# Shaping a Helical Minibinder Against a DUF427 Protein

The target is a DUF427 domain-containing protein from Maritalea: MVETVNDLNVELALKGVAARPDQPQHFMRVQPVGAHVEIMIGEDQLIATDNAVWLQEVGKTLYPPVIYVPQDEVTVPLDRLDKTTHCPLKGDASYYAFRDDELGWAYENPFEFSNALKGYMAFWPNKVRVVITPQ

The starting binder has 87 residues: MSVLDKVLKALEKKYGSREKIIEKIGKKGKPDEEFEKNAKAFLKFVFKNVRADALLLIFALMIKHGMGEKFKRLLEIAEKLEEEENQ

In silico complex, binder last:
């Protein structure tokens, strides 16, 4: 599904925003990329999908936007690491390695208010090559 | 019309003129050096990818939550980056 704003307005822009109940200045929005996304590491294609989303997040700072992809569409074996971190907006992140190098993370059981991330994972931007092709 | 102009027009339609927004928004959300660096990167993403909706979201939530110092600073950086790209 491609999400576009035919007429730019605040109400549409605010759709799907998740905020911490205790600190609503910490918030995010998940929105379809609306294009074909390919992610590679070296010669290996990790995923090719039309179902990627952008995460916009503000917390302590204005975080760079992050591409998340459906975890079940990843086409290479990944090894789950013992590493876990916690985000008070998103929940606990699990971390994954590709060939012994930490590659990315997923919020496999996100908080209810951040459930838009369920089933998605992201990769460290300095470890992958991302190609976005407009449809 | 630039990405920033489209965003500001949408904000004005909802919240009133830019001057009224700045006057009323409050003083929460003091920017620091990390905010400055990330704001520049975010705005370059917005302008390169023509993501006016992404910028509108951030401004609208800053208004809603009274983050006036970050709002003003992000707007200043956005204006400066737009001028640099037009030169």
């Amino acid at each position: 599904m491609v999400e576009t704003v035919n007429d730019l307005n605040v109400e549409l822009a605010l759709k799907g925003v998740a905020a911490r109940p205790d600190q609503p200045q910490h918030f995010m929005r998940v929105q379809p990329v609306g294009a074909h996304v390919e992610i590679m590491i070296g010669e290996d294609q990790l995923i090719a999908t039309d179902n990627a989303v952008w995460l916009q997040e503000v917390g302590k700072t204005l975080y760079p936007p992050v591409i998340y992809v459906p975890q079940d569409e990843v086409t290479v074996p990944l090894d789950r690491l013992d590493k876990t971190t916690h985000c008070p907006l998103k929940g606990d992140a699990s971390y994954y390695a590709f060939r012994d190098d930490e590659l990315g993370w997923a919020y496999e059981n996100p908080f209810e208010f951040s459930n838009a991330l369920k089933g998605y994972m992201a990769f460290w931007p300095n470890k992958v090559r991302v190609v976005i092709t407009p449809q | 019309m630039s990405v920033l102009d489209k965003v500001l027009k949408a904000l004005e339609k909802k919240y009133g003129s830019r001057e009224k927004i700045i006057e009323k928004i409050g003083k929460k959300g003091k920017p620091d050096e990390e905010f400055e660096k990330n704001a520049k990167a975010f705005l370059k993403f917005v302008f390169k990818n023509v993501r006016a909706d992404a910028l509108l979201l951030i401004f609208a939530l800053m208004i809603k939550h009274g983050m006036g110092e970050k709002f003003k600073r992000l707007l200043e950086i956005a204006e400066k980056l737009e001028e640099e790209e037009n030169q």

The site spans a target helix carrying V10 and L14, strands carrying F27, R29, W54 and Q56, and loops around Q25 and L62. Binder helix 4 crosses the middle, helix 1 meets the target helix, and helix 3 follows the target's L62 loop. Every structure and outcome here comes from computational prediction rather than measurement.

Each step mutates the baseline, the best design so far, and mutations carry forward only when they improve on it. Residues belong to the binder unless marked as the target's.

## The rim of the interface

Step 1 makes F42->Y/L74->M. F42 rests on target L62 and P65, while L74 grazes target L62. Predicted affinity is essentially unchanged. Tyrosine keeps both ring contacts and methionine settles against target L62, suggesting that these similar side chains do much the same job.

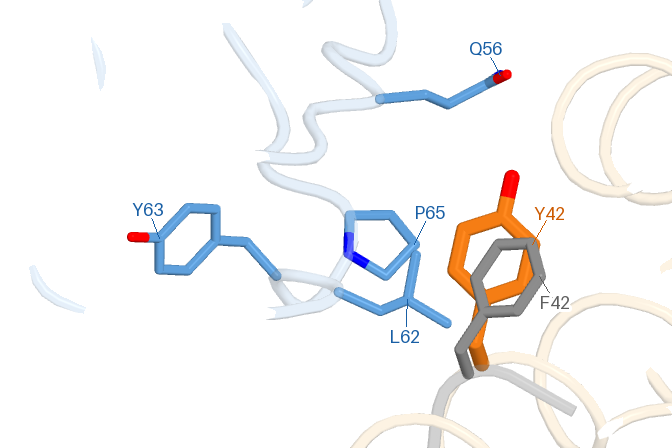
F42->Y near target L62 and P65, with the old side chain gray, the new one orange and target residues blue. Dashes in these pictures mark polar contacts in a single prediction; some don't hold up in repeat predictions, and the text doesn't count them.

Step 2 introduces R51->N/A52->E/A54->V. R51 brushes target Q31, V33 and W54, A52 touches target L8, and the A54 backbone hydrogen-bonds to target Q56. The variant scores below the baseline. N51 has no steady partner, D53 loses its hydrogen bond to target Q31, and F42 leaves target P65. Added bulk at the start of helix 4 may disturb its seating.

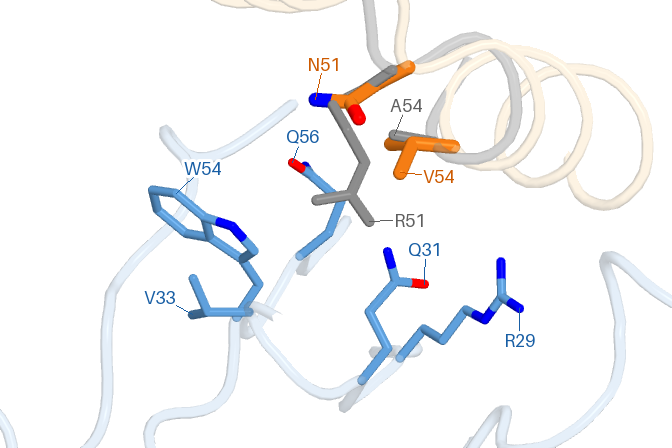
R51->N/A54->V with target Q31, V33, W54 and Q56.

In step 3, L11->R/Y15->W alters two neighbors of target V10, which L11 skims and Y15 packs against. Predicted affinity is far lower, and the binder cannot be placed reliably. A charge and a larger ring may fit this hydrophobic spot poorly, but there are no dependable contacts to check.

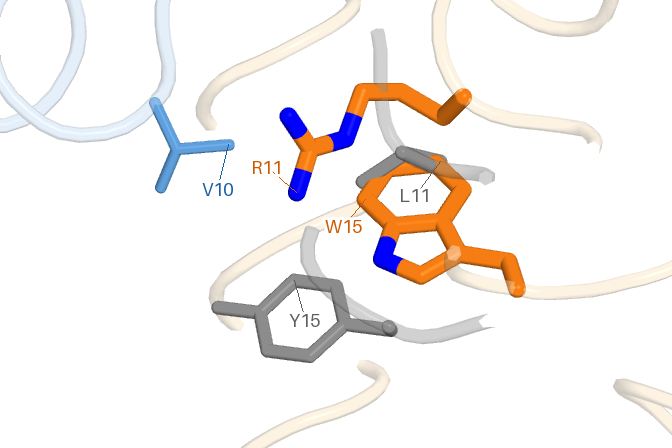
L11->R/Y15->W beside target V10.

Step 4 applies E34->S/N38->Y/F45->L. E34 lies against target T61, N38 hydrogen-bonds to target T61 and the L62 backbone, and F45 covers target W54 and P65. The result scores below the baseline. Y38 touches target T61 and P64 without either hydrogen bond, while S34 and L45 hardly reach the target. Any of these losses could contribute.

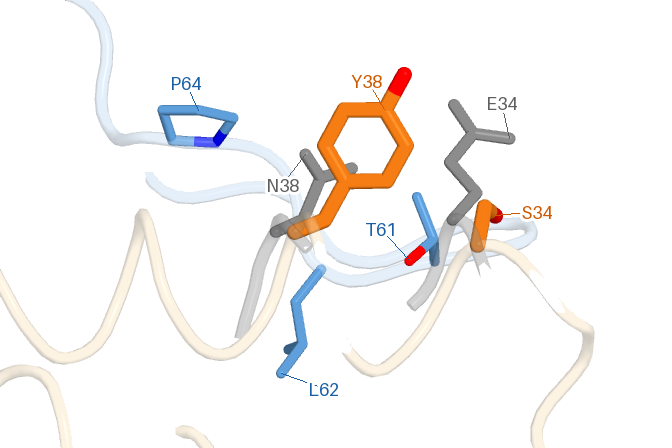
E34->S/N38->Y with target T61, L62 and P64.

## Around target F27 and W54

Step 5, L61->A, shortens a helix 4 leucine that contacts target L14, V17 and F27. Predicted affinity is far higher, and this becomes the baseline. Alanine keeps only target F27, but I58 now reaches target V58, and F35 gains packing and a backbone hydrogen bond with target T61. The leucine probably props the surfaces apart, so removing bulk lets other residues settle.

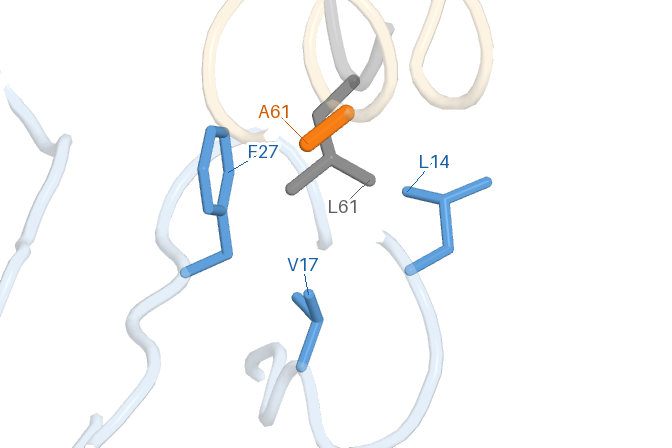
L61->A facing target L14, V17 and F27.

Step 6 makes K28->L/F45->W. Loop residue K28 grazes target Q25, and F45 has no steady contact in this baseline. The pair scores above the baseline and carries forward. L28 packs against target Q25, and W45 against target W54 and P65. The larger ring plausibly bridges a gap, though either mutation could supply the gain.

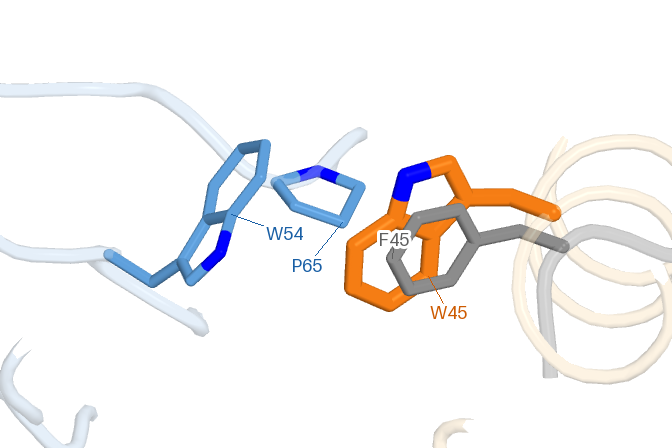
F45->W beside target W54 and P65.

Step 7 combines L11->F/K13->M/A61->W. L11 skims target V10, K13 has no steady partner, and A61 touches target F27. Predicted affinity is lower. F11 and M13 make no lasting contact, whereas W61 touches target L14, V17, A19 and F27 and hydrogen-bonds to the target P24 backbone. Meanwhile H65 and M67 lose target F27, and K64 loses target L14. Bulk at 61 again appears to displace neighbors, although the other mutations may share the cost.

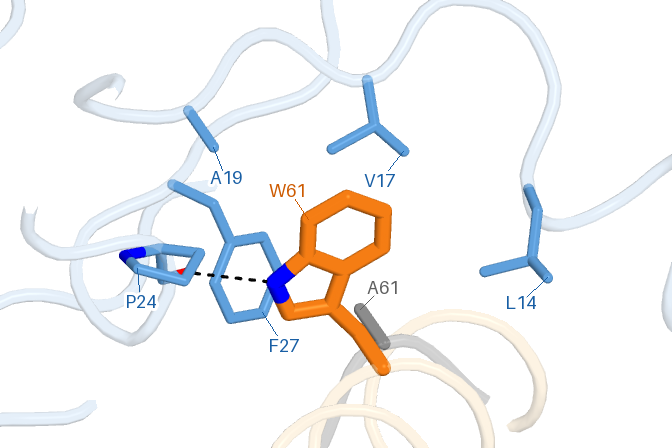
A61->W among target L14, V17, A19, P24 and F27.

## The central strands and the target L62 loop

Step 8, I58->M, replaces a helix 4 isoleucine resting on target L62. It scores far below the baseline. Methionine contacts target F27 and V58 instead. Since both side chains are hydrophobic, isoleucine's branched shape and its fit against target L62 probably matter.

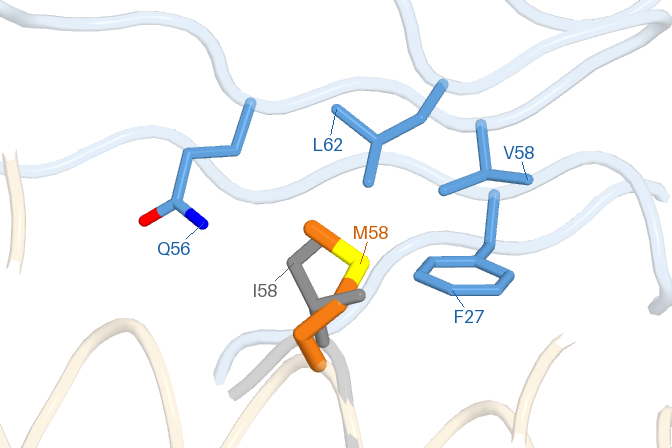
I58->M with target F27, Q56, V58 and L62.

Step 9 introduces R51->K/D53->Q/I58->T. R51 brushes target W54, D53 brushes target L8 and Q31, and I58 sits on target L62. Predicted affinity is far lower. K51 makes only glancing contacts, Q53 meets target E3 and R29, and T58 hydrogen-bonds to target Q56. Threonine is branched but smaller and polar, and like methionine it gives up target L62. That shared loss is a plausible cause, though not isolated here.

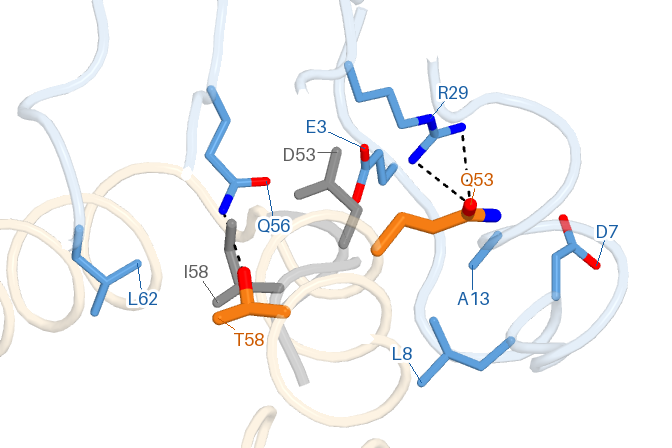
D53->Q/I58->T near target E3, R29, Q56 and L62.

Step 10 applies E34->Q/F35->Y/L74->F. E34 contacts target T61, while F35 and, faintly, L74 contact target L62. This design scores below the baseline. Q34 loosens from target T61, but Y35 adds packing and a backbone hydrogen bond there, and F74 meets target L62. The contacts do not readily explain the decline.

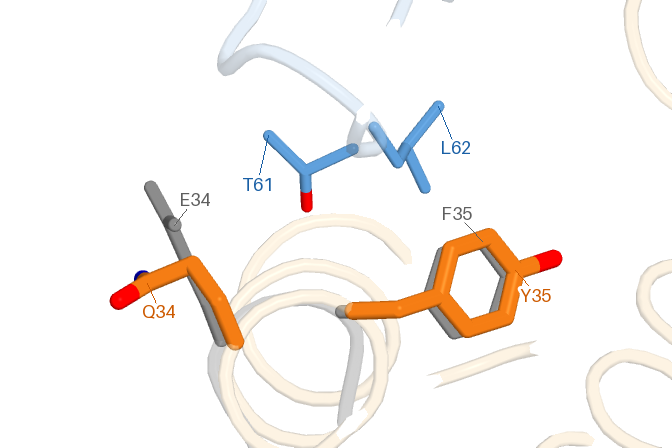
E34->Q/F35->Y beside target T61 and L62.

## The target's N-terminal segment and Q25 loop

Step 11 makes K6->M/M67->V. K6 grazes target L8, and loop residue M67 lies on target Q25 and F27. Predicted affinity is far lower. The binder shifts, bringing M6 to target P24 and leaving V67 without a steady partner. Valine may be too short to hold this edge, or M6 may favor another placement.

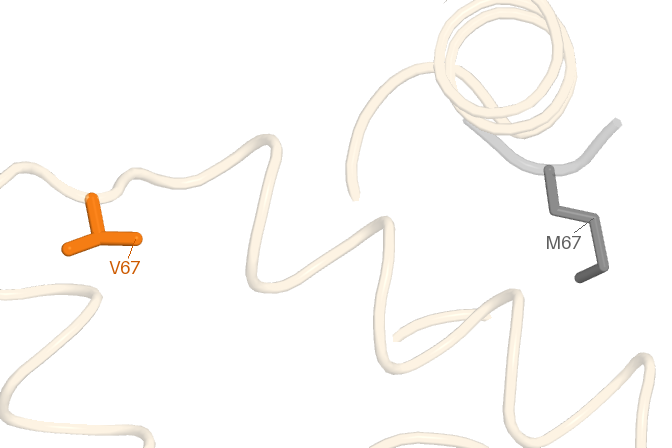
M67->V, with the old binder laid onto the new pose and no target residue close enough to draw.

In step 12, D53->N removes the charge from a residue lightly touching target L8 and Q31. It scores about level with the baseline and is set aside. N53 packs against target E3 and L8 and forms a backbone hydrogen bond with the former, while H65 loses target F27. These effects may cancel.

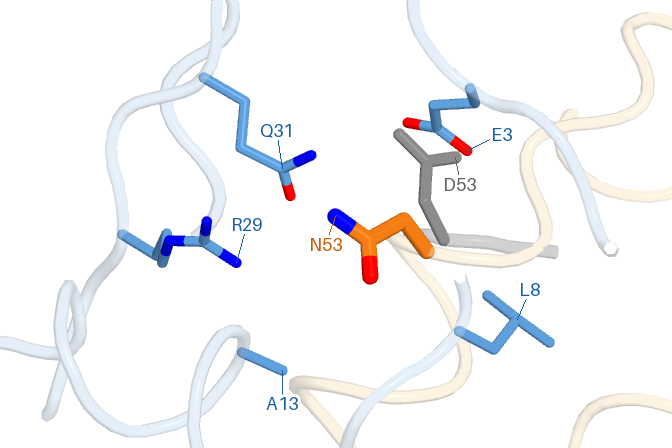
D53->N near target E3, L8, R29 and Q31.

Step 13 combines V7->W/K13->H/E34->N. V7 skims target L8, K13 lacks a steady contact, and E34 rests on target T61. The variant scores far below the baseline, with no reliable binding arrangement. Tryptophan might crowd helix 1, but the cause remains unresolved.

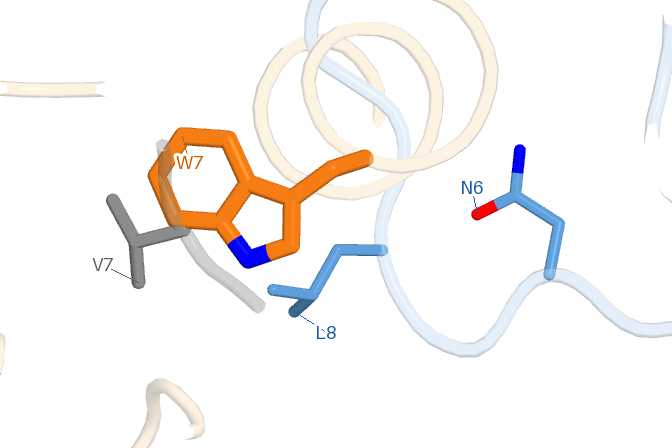
V7->W near target N6 and L8, with the variant laid onto the earlier design's pose.

Step 14, H65->Y, enlarges a helix 4 ring that touches target P24 and F27. Predicted affinity is about the same, so the baseline stays. Tyrosine adds target A19 and Q25, including a backbone hydrogen bond to the latter, while A10 loses target L8. The wider contact seems to bring little net benefit alone.

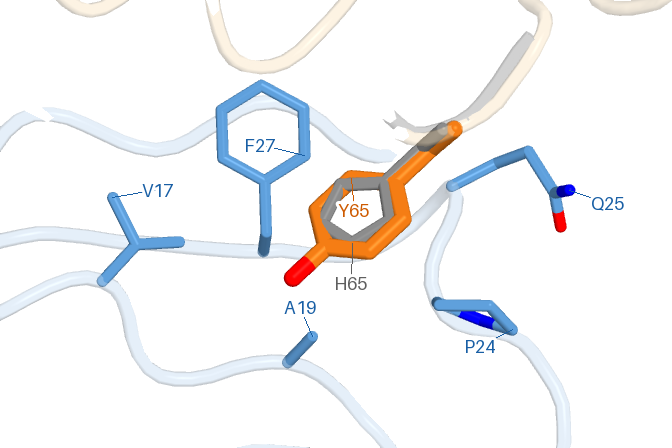
H65->Y with target A19, P24, Q25 and F27.

Step 15 makes D32->N/D53->N/H65->Y. Loop residue D32 has no steady partner, D53 brushes target L8 and Q31, and H65 touches target P24 and F27. The combination scores above the baseline and replaces it. N32 just reaches target K60 and T61, while N53 and Y65 largely repeat their earlier contacts. F35 and A52 gain backbone hydrogen bonds to target T61 and E3, respectively. Since two of the mutations are neutral alone, the gain may come from N32 or from their acting together.

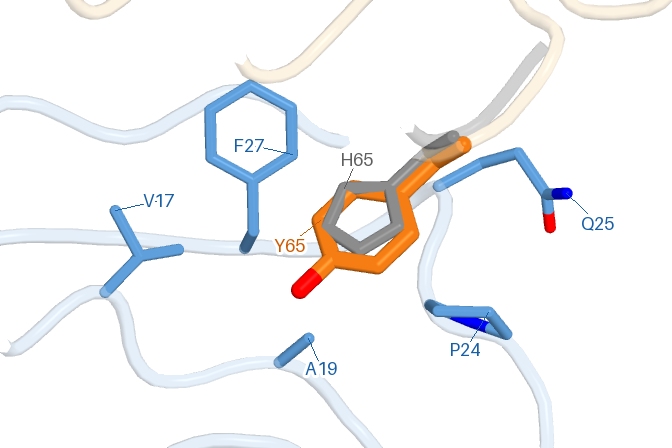
H65->Y among target V17, A19, P24, Q25 and F27.

Step 16, A60->M, lengthens a helix 4 side chain facing target L14. Predicted affinity is lower. Methionine spreads over target V10, A13 and L14, but K14 and Y15 lose their packing on target E11 and V10, and A52 loses its bond to target E3. The longer chain probably crowds helix 1 away.

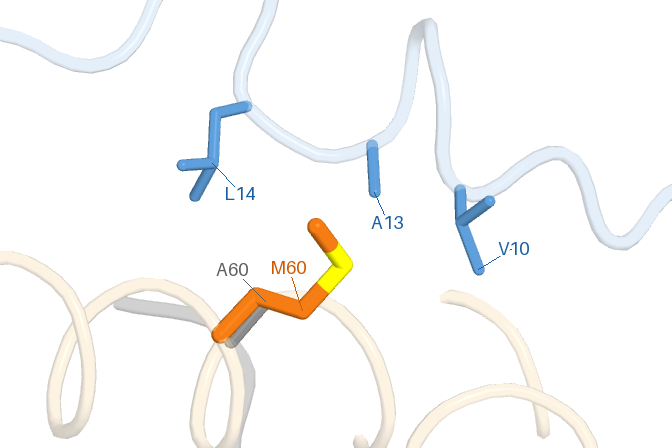
A60->M facing target V10, A13 and L14.

## The interface as a whole

The best design, from step 15, carries K28->L/D32->N/F45->W/D53->N/L61->A/H65->Y. Its interface is modelled confidently, and its predicted affinity is far higher than the starting binder's.

Its sequence is: MSVLDKVLKALEKKYGSREKIIEKIGKLGKPNEEFEKNAKAFLKWVFKNVRANALLLIFAAMIKYGMGEKFKRLLEIAEKLEEEENQ

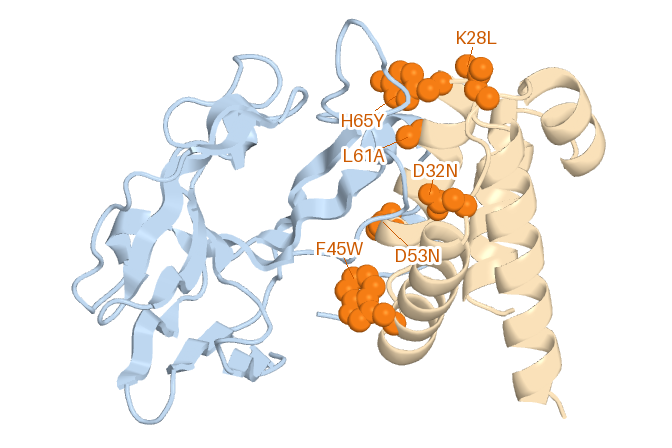
The final complex, with the target pale blue, the binder pale orange and side chains that differ from the start as orange spheres.

The predictions favor a closely seated helix 4, with alanines at 60 and 61 facing target L14 and F27, and isoleucine at 58 against target V58 and L62. Single mutations support all three choices.

Evidence from combined mutations is less direct. It favors hydrogen-bonding N38 at target T61 and L62, a large aromatic at 45 over target W54 and P65, and hydrophobic L28 and M67 beside target Q25. N53 and Y65 show a predicted benefit only together with N32.

The changes to avoid are bulk at 60 or 61, methionine or probably a polar residue at 58, and, more tentatively, larger side chains at 7, 11 and 15. On this surface, a side chain's extra contacts can come at the expense of its neighbors' fit.